Designing a minibinder against a glyoxalase family protein

The target is a glyoxalase/bleomycin resistance/extradiol dioxygenase family protein from Alphaproteobacteria.

Target sequence: MSWSQATPELPVRDVRGAQEHYRDQLGFGIAWHNEAERIGAVRREECILFLREVDDGRPPANVWIFVEDVDAVHRDAAQRGADIEEDPADKPWGLRQFTVRDAYGNRLNIHHDL

Starting binder sequence: GRKVKTEEDADELMEELVKKSPDEFLEIIEEYGDDEDKLIEKLNELAEKHGYSGDAFDQVKEVAEENGIEFPAQDLKSYYLFLRSL

Computed backbone of the complex, before any changes:
Amino acid sequence: MSWSQATPELPVRDVRGAQEHYRDQLGFGIAWHNEAERIGAVRREECILFLREVDDGRPPANVWIFVEDVDAVHRDAAQRGADIEEDPADKPWGLRQFTVRDAYGNRLNIHHDL
Amino acid sequence: GRKVKTEEDADELMEELVKKSPDEFLEIIEEYGDDEDKLIEKLNELAEKHGYSGDAFDQVKEVAEENGIEFPAQDLKSYYLFLRSL
Repeated sequence: MSWSQATPELPVRDVRGAQEHYRDQLGFGIAWHNEAERIGAVRREECILFLREVDDGRPPANVWIFVEDVDAVHRDAAQRGADIEEDPADKPWGLRQFTVRDAYGNRLNIHHDL
Repeated sequence: GRKVKTEEDADELMEELVKKSPDEFLEIIEEYGDDEDKLIEKLNELAEKHGYSGDAFDQVKEVAEENGIEFPAQDLKSYYLFLRSL
């Protein structure tokens, strides 16, 4: 028996603006958009994120995303002008990690094992 | 046959295929997903069975590109699964 990767839903204020933000600052591709359901998807390789439009002040999400090369992902995000909240560092919990924040307050903790 | 000119049109087509021919839609995506030209050809055949023009998925691709959306089979499958969940 095996489990699949989870697909988180991140709260955003508008789906199309969020998809453009993820494309431009974080290098995601825009996968699809459904206006009636107020949701869209972005994808980078095997990482799929849903972006759910909410009106209700829902707290931002905080997600951990494994990548093979944290420093390469960080360089790309920095070159795109992403909001780097924490620079790459080796953490006491056994990960090399940096944190980027999207325009809606969601945090993506990008990491791999030490 | 019916044409696809907007994102709303593309969603209507995909929603109709998910609702009326879900197994064939998924089979085409899975079987031809590595060959975009063949994938579009087979999806056009399916769409034509539902009253769309024989180039409906060429039009879907054009609309997607105008809106910054790539057209890989993985994203089409992801959207199929989302629509099935509704």

Every structure and binding outcome here is a computer prediction, not a measurement.

Q: Do the predictions give E7L priority when choosing binders to make?

A: Not particularly; predicted binding is unchanged. Glu7, in the binder's first helix, forms a salt bridge with the target's Arg16, which leucine only grazes. That charge pair seems dispensable, and the starting design stays.

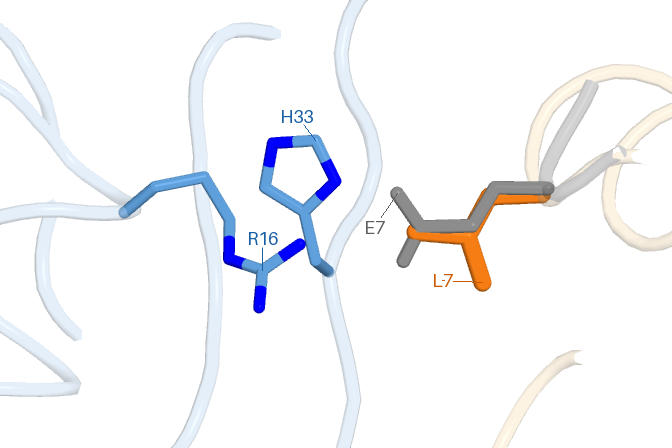
E7L beside target Arg16 and His33, with the old side chain gray, the new one orange and target residues blue. These views use one predicted model apiece and draw its polar contacts as dashes; some don't hold up in repeat predictions, and the text doesn't count them.

Q: What would you expect D75L to do to binding?

A: Probably weaken it greatly. Asp75, in the binder's fifth helix, rests against target Ala31 and forms a salt bridge with Arg43. Leucine leaves no reliable binding pose, perhaps because it offers the arginine no polar partner.

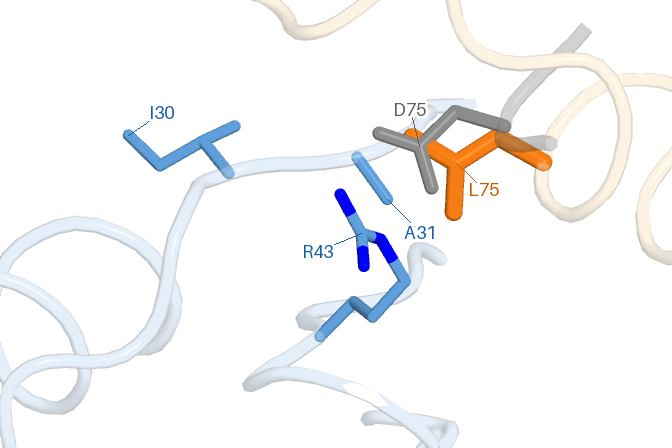
D75L with target Ile30, Ala31 and Arg43.

Q: Is predicted binding enhanced by D75N?

A: Yes, enhanced. Asparagine keeps the contact with target Ala31 and hydrogen bonds to Arg43, so a small polar group apparently suffices without a charge. Binder Glu70 also settles against target Gly29 and forms a backbone hydrogen bond with Ile30, while binder Ile69 loosens from Ile30. This becomes the best design so far.

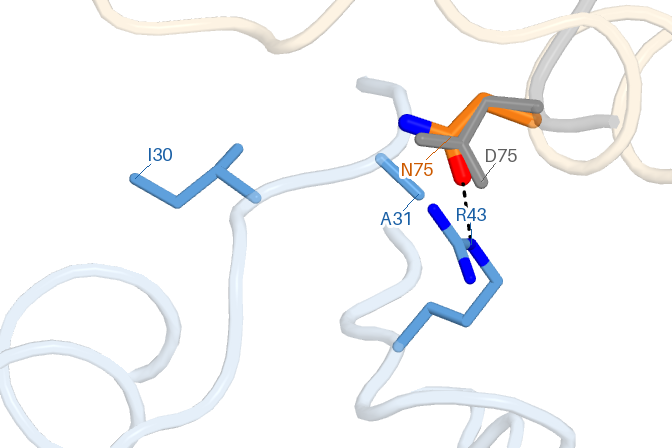
D75N with target Ile30, Ala31 and Arg43.

Q: Good or bad for predicted binding: I69M?

A: Neither. Ile69, in a binder loop, only brushes the target strand at Ile30, Ala31 and Trp32. Flexible methionine lies against these residues, and binder Glu70 gains a salt bridge to target Arg43, yet the closer fit brings no clear benefit. Isoleucine stays.

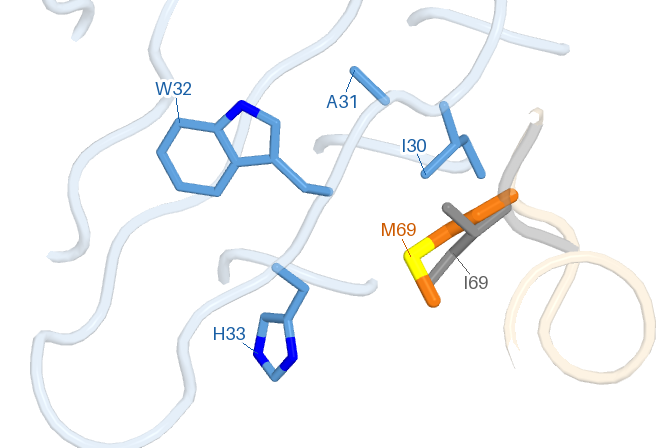
I69M with target Ile30, Ala31, Trp32 and His33.

Q: Is computed binding increased, decreased or unchanged by I69Y?

A: Sharply decreased. Isoleucine's light touch on the target strand gives way to a complex that cannot be modelled with confidence. A rigid aromatic ring may be too bulky where methionine can bend to fit.

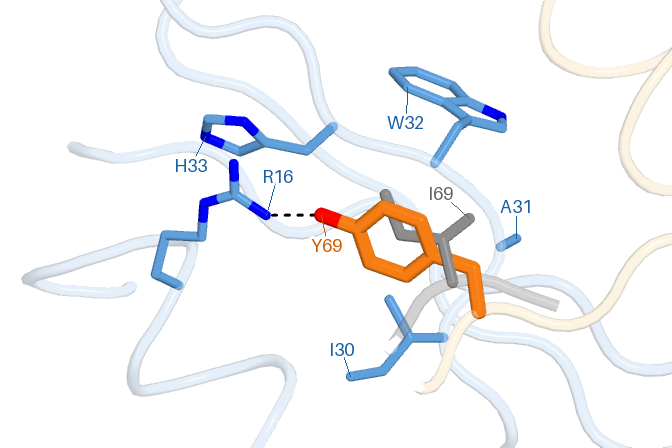
I69Y with target Arg16 and Ile30 through His33.

Q: Does E70A push the predicted affinity up or down?

A: Down. Alanine at this binder loop position keeps the backbone hydrogen bond to target Ile30 but loses glutamate's contact with Gly29. The side chain therefore seems to contribute as well as the backbone.

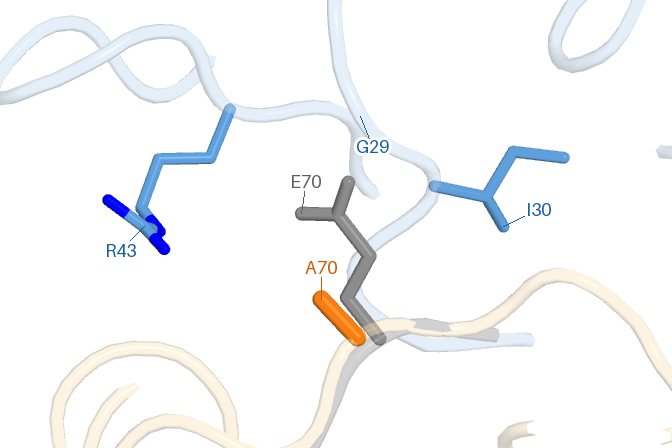
E70A with target Gly29, Ile30 and Arg43.

Q: Should Y79W be prioritized?

A: No; predicted binding falls. Tyr79, in the binder's fifth helix, lies against target Trp32 and Asn34 and hydrogen bonds to the latter. Tryptophan keeps only Trp32. Binder Glu15 picks up a hydrogen bond to Asn34 and Ile69 returns to target Ile30, but Glu70 leaves Gly29. The larger ring seems to suit this spot less well.

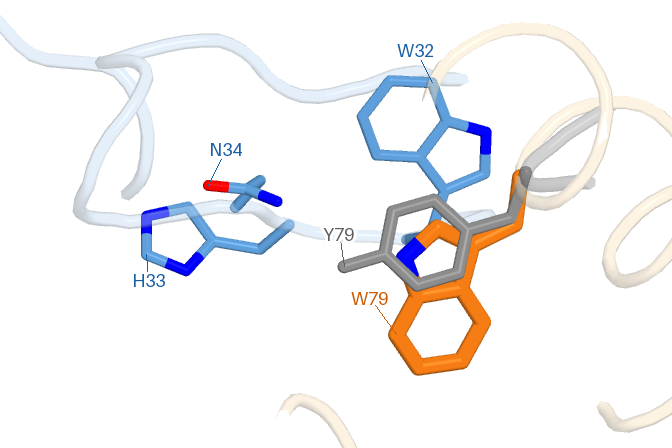
Y79W with target Trp32, His33 and Asn34.

Q: What effect on binding would you expect from Y79L?

A: Probably a weakening. Leucine still meets target Trp32 but, shorter and nonpolar, loses both the packing and the hydrogen bond at Asn34. A new salt bridge from binder Glu70 to target Arg43 does not make up the difference.

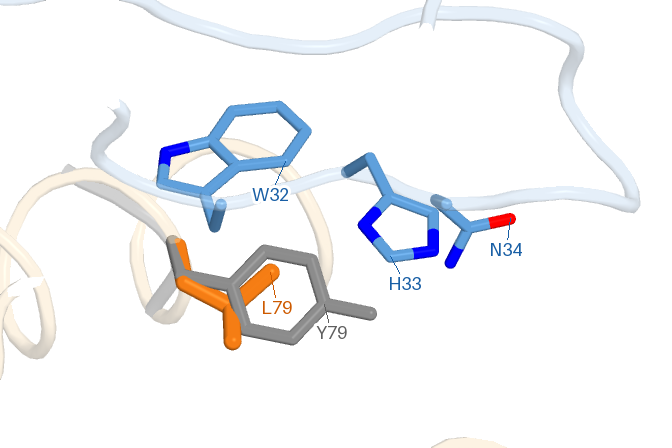
Y79L with target Trp32, His33 and Asn34.

Q: Does Q74E enhance binding in the model?

A: No, it is essentially unaltered. Gln74, in the binder's fifth helix, leans on target Arg43, and glutamate does likewise without forming a salt bridge. Binder Glu7 and Ile69 gain contacts with target His33, to little effect. Glutamine stays.

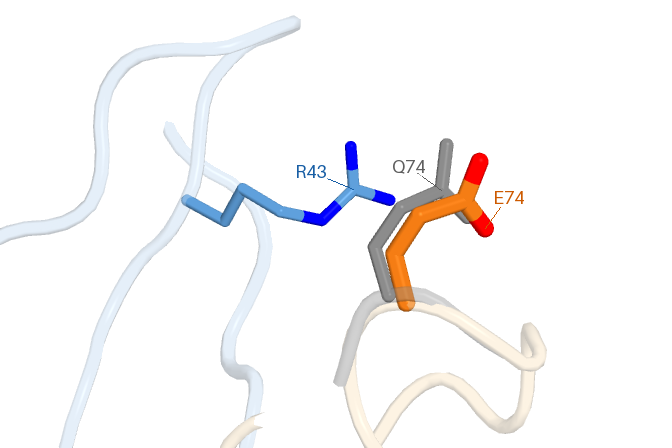
Q74E with target Arg43.

Q: Is F82Y predicted to be good or bad for binding?

A: Neither. Phe82, further along the same binder helix, nestles against target Trp32, Asn34, Glu37 and Ile39. Tyrosine keeps all but Asn34, so the added hydroxyl appears tolerated without helping. Phenylalanine stays.

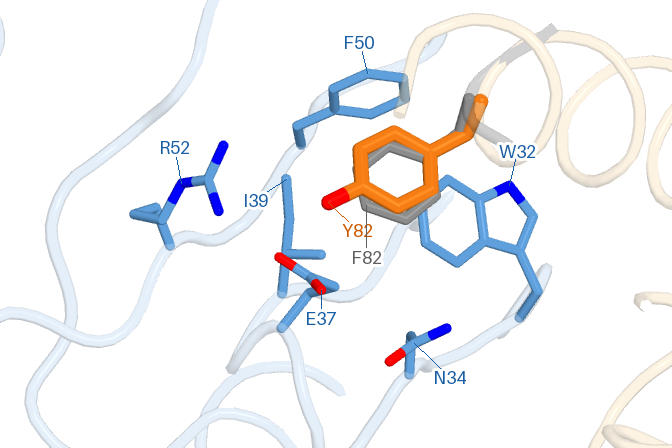
F82Y with target Trp32, Asn34, Glu37, Ile39, Phe50 and Arg52.

Q: How would you classify predicted binding after F82L?

A: Greatly decreased. Leucine still touches target Trp32, Asn34 and Ile39 but no longer reaches Glu37, and the salt bridge gained between binder Glu70 and target Arg43 is no rescue. Since tyrosine is tolerated, this patch probably needs a broad aromatic ring.

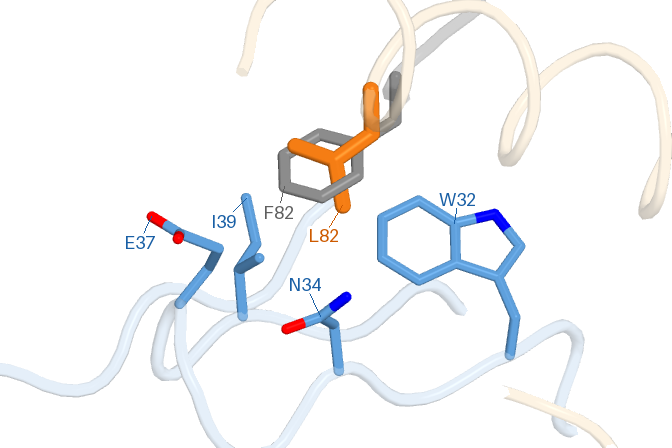
F82L with target Trp32, Asn34, Glu37 and Ile39.

Q: Which way does N75F move the modelled affinity?

A: Far down. Phenylalanine replaces the binder asparagine that touches target Ala31 and hydrogen bonds to Arg43, and no dependable pose emerges. As with leucine, a larger, nonpolar side chain seems ill suited beside the arginine.

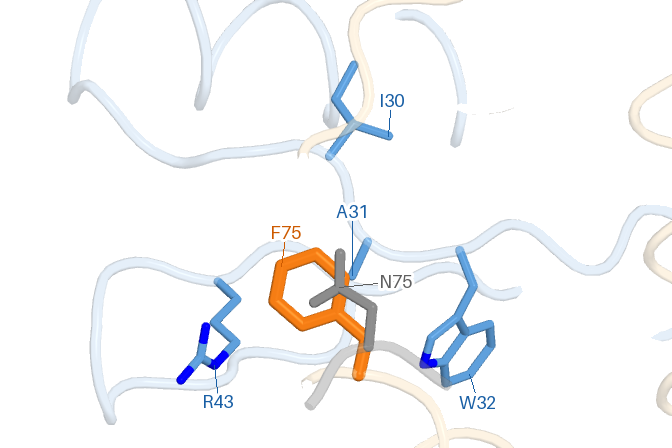
N75F with target Ile30, Ala31, Trp32 and Arg43.

Q: Does Y79H deserve priority?

A: No; computed binding falls. Histidine preserves the contact with target Trp32 and the hydrogen bond to Asn34, though it no longer packs against Asn34. The hydrogen bond alone is apparently not enough, and tyrosine's size and shape may matter too.

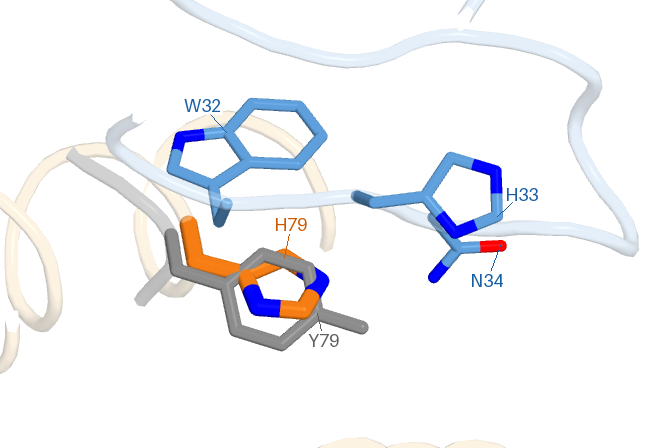
Y79H with target Trp32, His33 and Asn34.

Q: What do you expect D11N to do to binding strength?

A: Probably increase it. Asp11, in the binder's first helix, hardly meets target His33, whereas asparagine hydrogen bonds to its backbone, plausibly because an amide can donate a hydrogen where a carboxylate cannot. Binder Glu7 also gains packing and a hydrogen bond with His33, although Tyr79 and Phe82 stop packing against target Asn34. This is now the best design so far, carrying D75N and D11N.

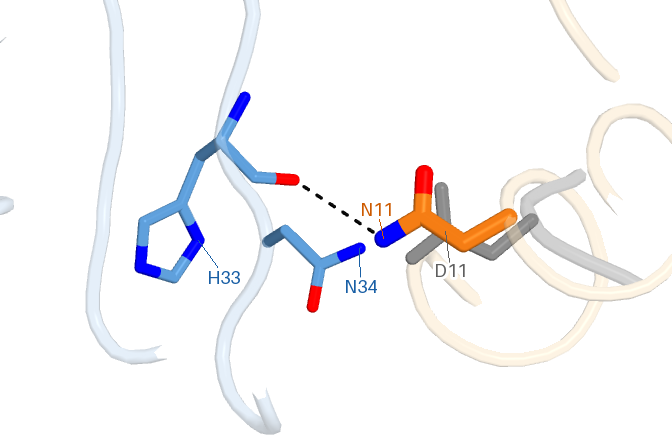
D11N with target His33 and Asn34.

Q: With D11N in place, does Q74E enhance predicted binding?

A: No, it is essentially unaltered. Binder Gln74 now hydrogen bonds to target Arg43 and Glu46. Glutamate loses those bonds but still rests on Arg43, while binder Phe82 regains target Asn34. The bonds seem to count for little, and glutamine stays.

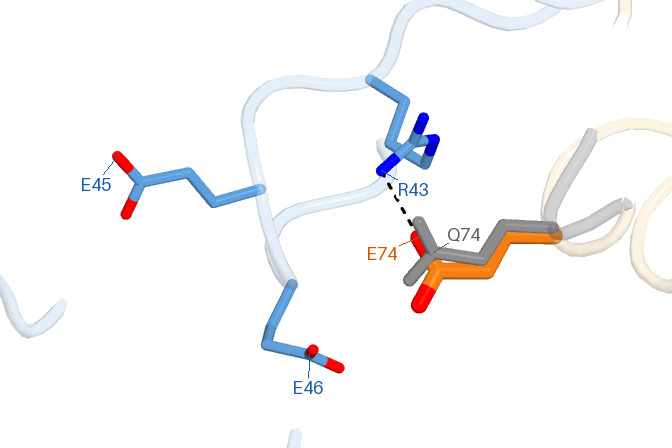
Q74E with target Arg43, Glu45 and Glu46.

Q: Good or bad for modelled binding: I69V?

A: Bad. Binder Ile69 skims target Arg16 and the stretch from Ile30 to His33, while the smaller valine settles on Ile30 alone. The contacts do not clearly explain the drop, though with methionine tolerated and tyrosine not, an intermediate size may fit best.

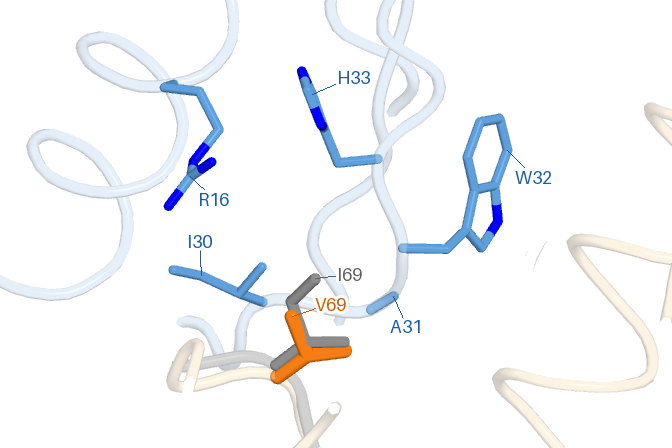
I69V with target Arg16 and Ile30 through His33.

Q: Does E70K leave predicted binding increased, decreased or unchanged?

A: Decreased. Like alanine, lysine keeps the backbone hydrogen bond to target Ile30 and loses the contact with Gly29. Both substitutions also remove a negative charge near target Arg43, which may contribute.

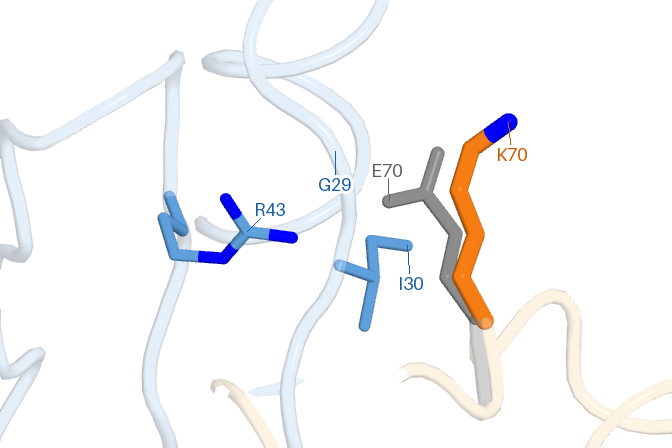
E70K with target Gly29, Ile30 and Arg43.

Q: In your opinion, does P72S send the computed affinity up or down?

A: Up. Proline and serine at this binder loop position both make only glancing contact with target Arg43. Elsewhere, binder Glu70 forms a salt bridge with Arg43, and Phe82 returns to target Asn34. Removing proline's rigid ring may let the loop settle, but the cause is uncertain, as that salt bridge also appears in designs that do not improve. P72S joins the best design so far.

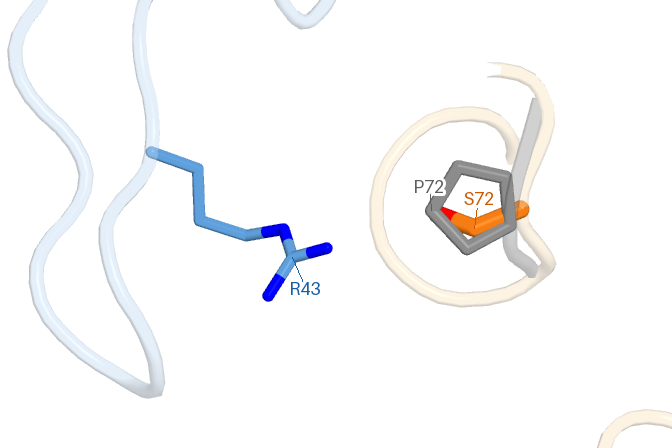
P72S with target Arg43.

Q: Is there a reason to prioritize K38E?

A: None in particular; predicted binding is unchanged. Position 38 lies in the binder's third helix, where neither lysine nor glutamate keeps any lasting contact with the target. That probably explains why reversing the charge matters so little, and lysine stays.

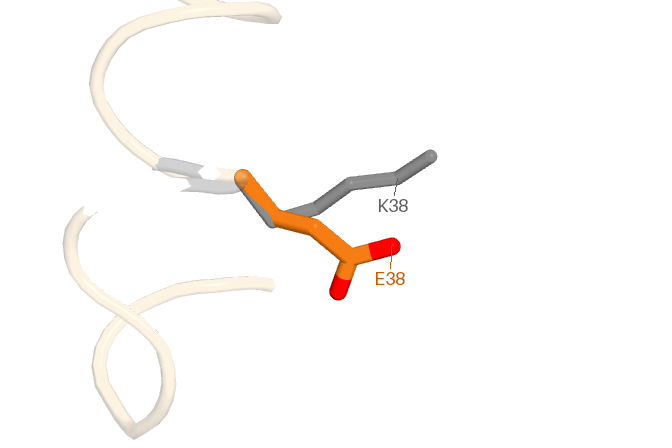
K38E, with no target residue close enough to be drawn.

The best design overall carries D11N, P72S and D75N. Its interface is modelled with confidence, and its predicted binding is far better than that of the starting design.

Final binder sequence: GRKVKTEEDANELMEELVKKSPDEFLEIIEEYGDDEDKLIEKLNELAEKHGYSGDAFDQVKEVAEENGIEFSAQNLKSYYLFLRSL

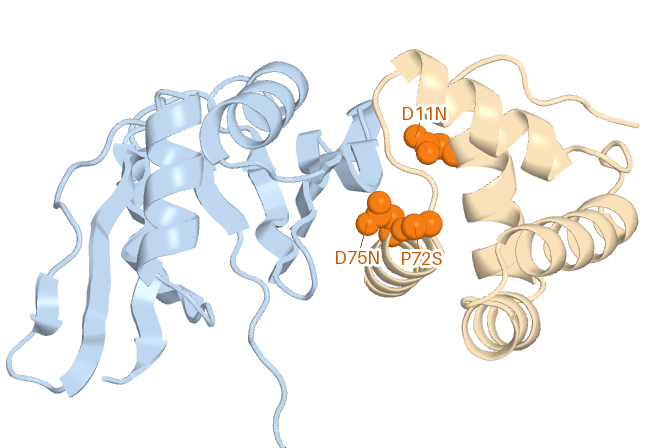
The final complex, with the target pale blue, the binder pale orange and the side chains that differ from the start as orange spheres.

So what does this target want? The predictions favor a binder that covers the target stretch from Ile30 to Asn34 and offers Arg43 polar partners. The binder's fifth helix carries much of the interface. Position 75 prefers a small polar side chain, asparagine above aspartate, between target Ala31 and Arg43. Position 79 prefers tyrosine against Trp32 and Asn34, and position 82 wants phenylalanine or tyrosine over Trp32, Glu37 and Ile39. Binder Ser78 hydrogen bonds to Trp32 and Leu86 touches Glu37, though neither was varied.

In the binder loop, the predictions favor isoleucine or methionine at 69, serine over proline at 72, and glutamate at 70, whose backbone pairs with target Ile30 while its side chain reaches Arg43. In the first helix, they favor asparagine at 11, bonded to the backbone of target His33. Binder positions 7, 38 and 74 tolerate the substitutions tried.

The choices predicted to cost the most binding are leucine or phenylalanine at 75, tyrosine at 69 and leucine at 82. Less damaging, but also best avoided, are valine at 69, alanine or lysine at 70, and tryptophan, leucine or histidine at 79.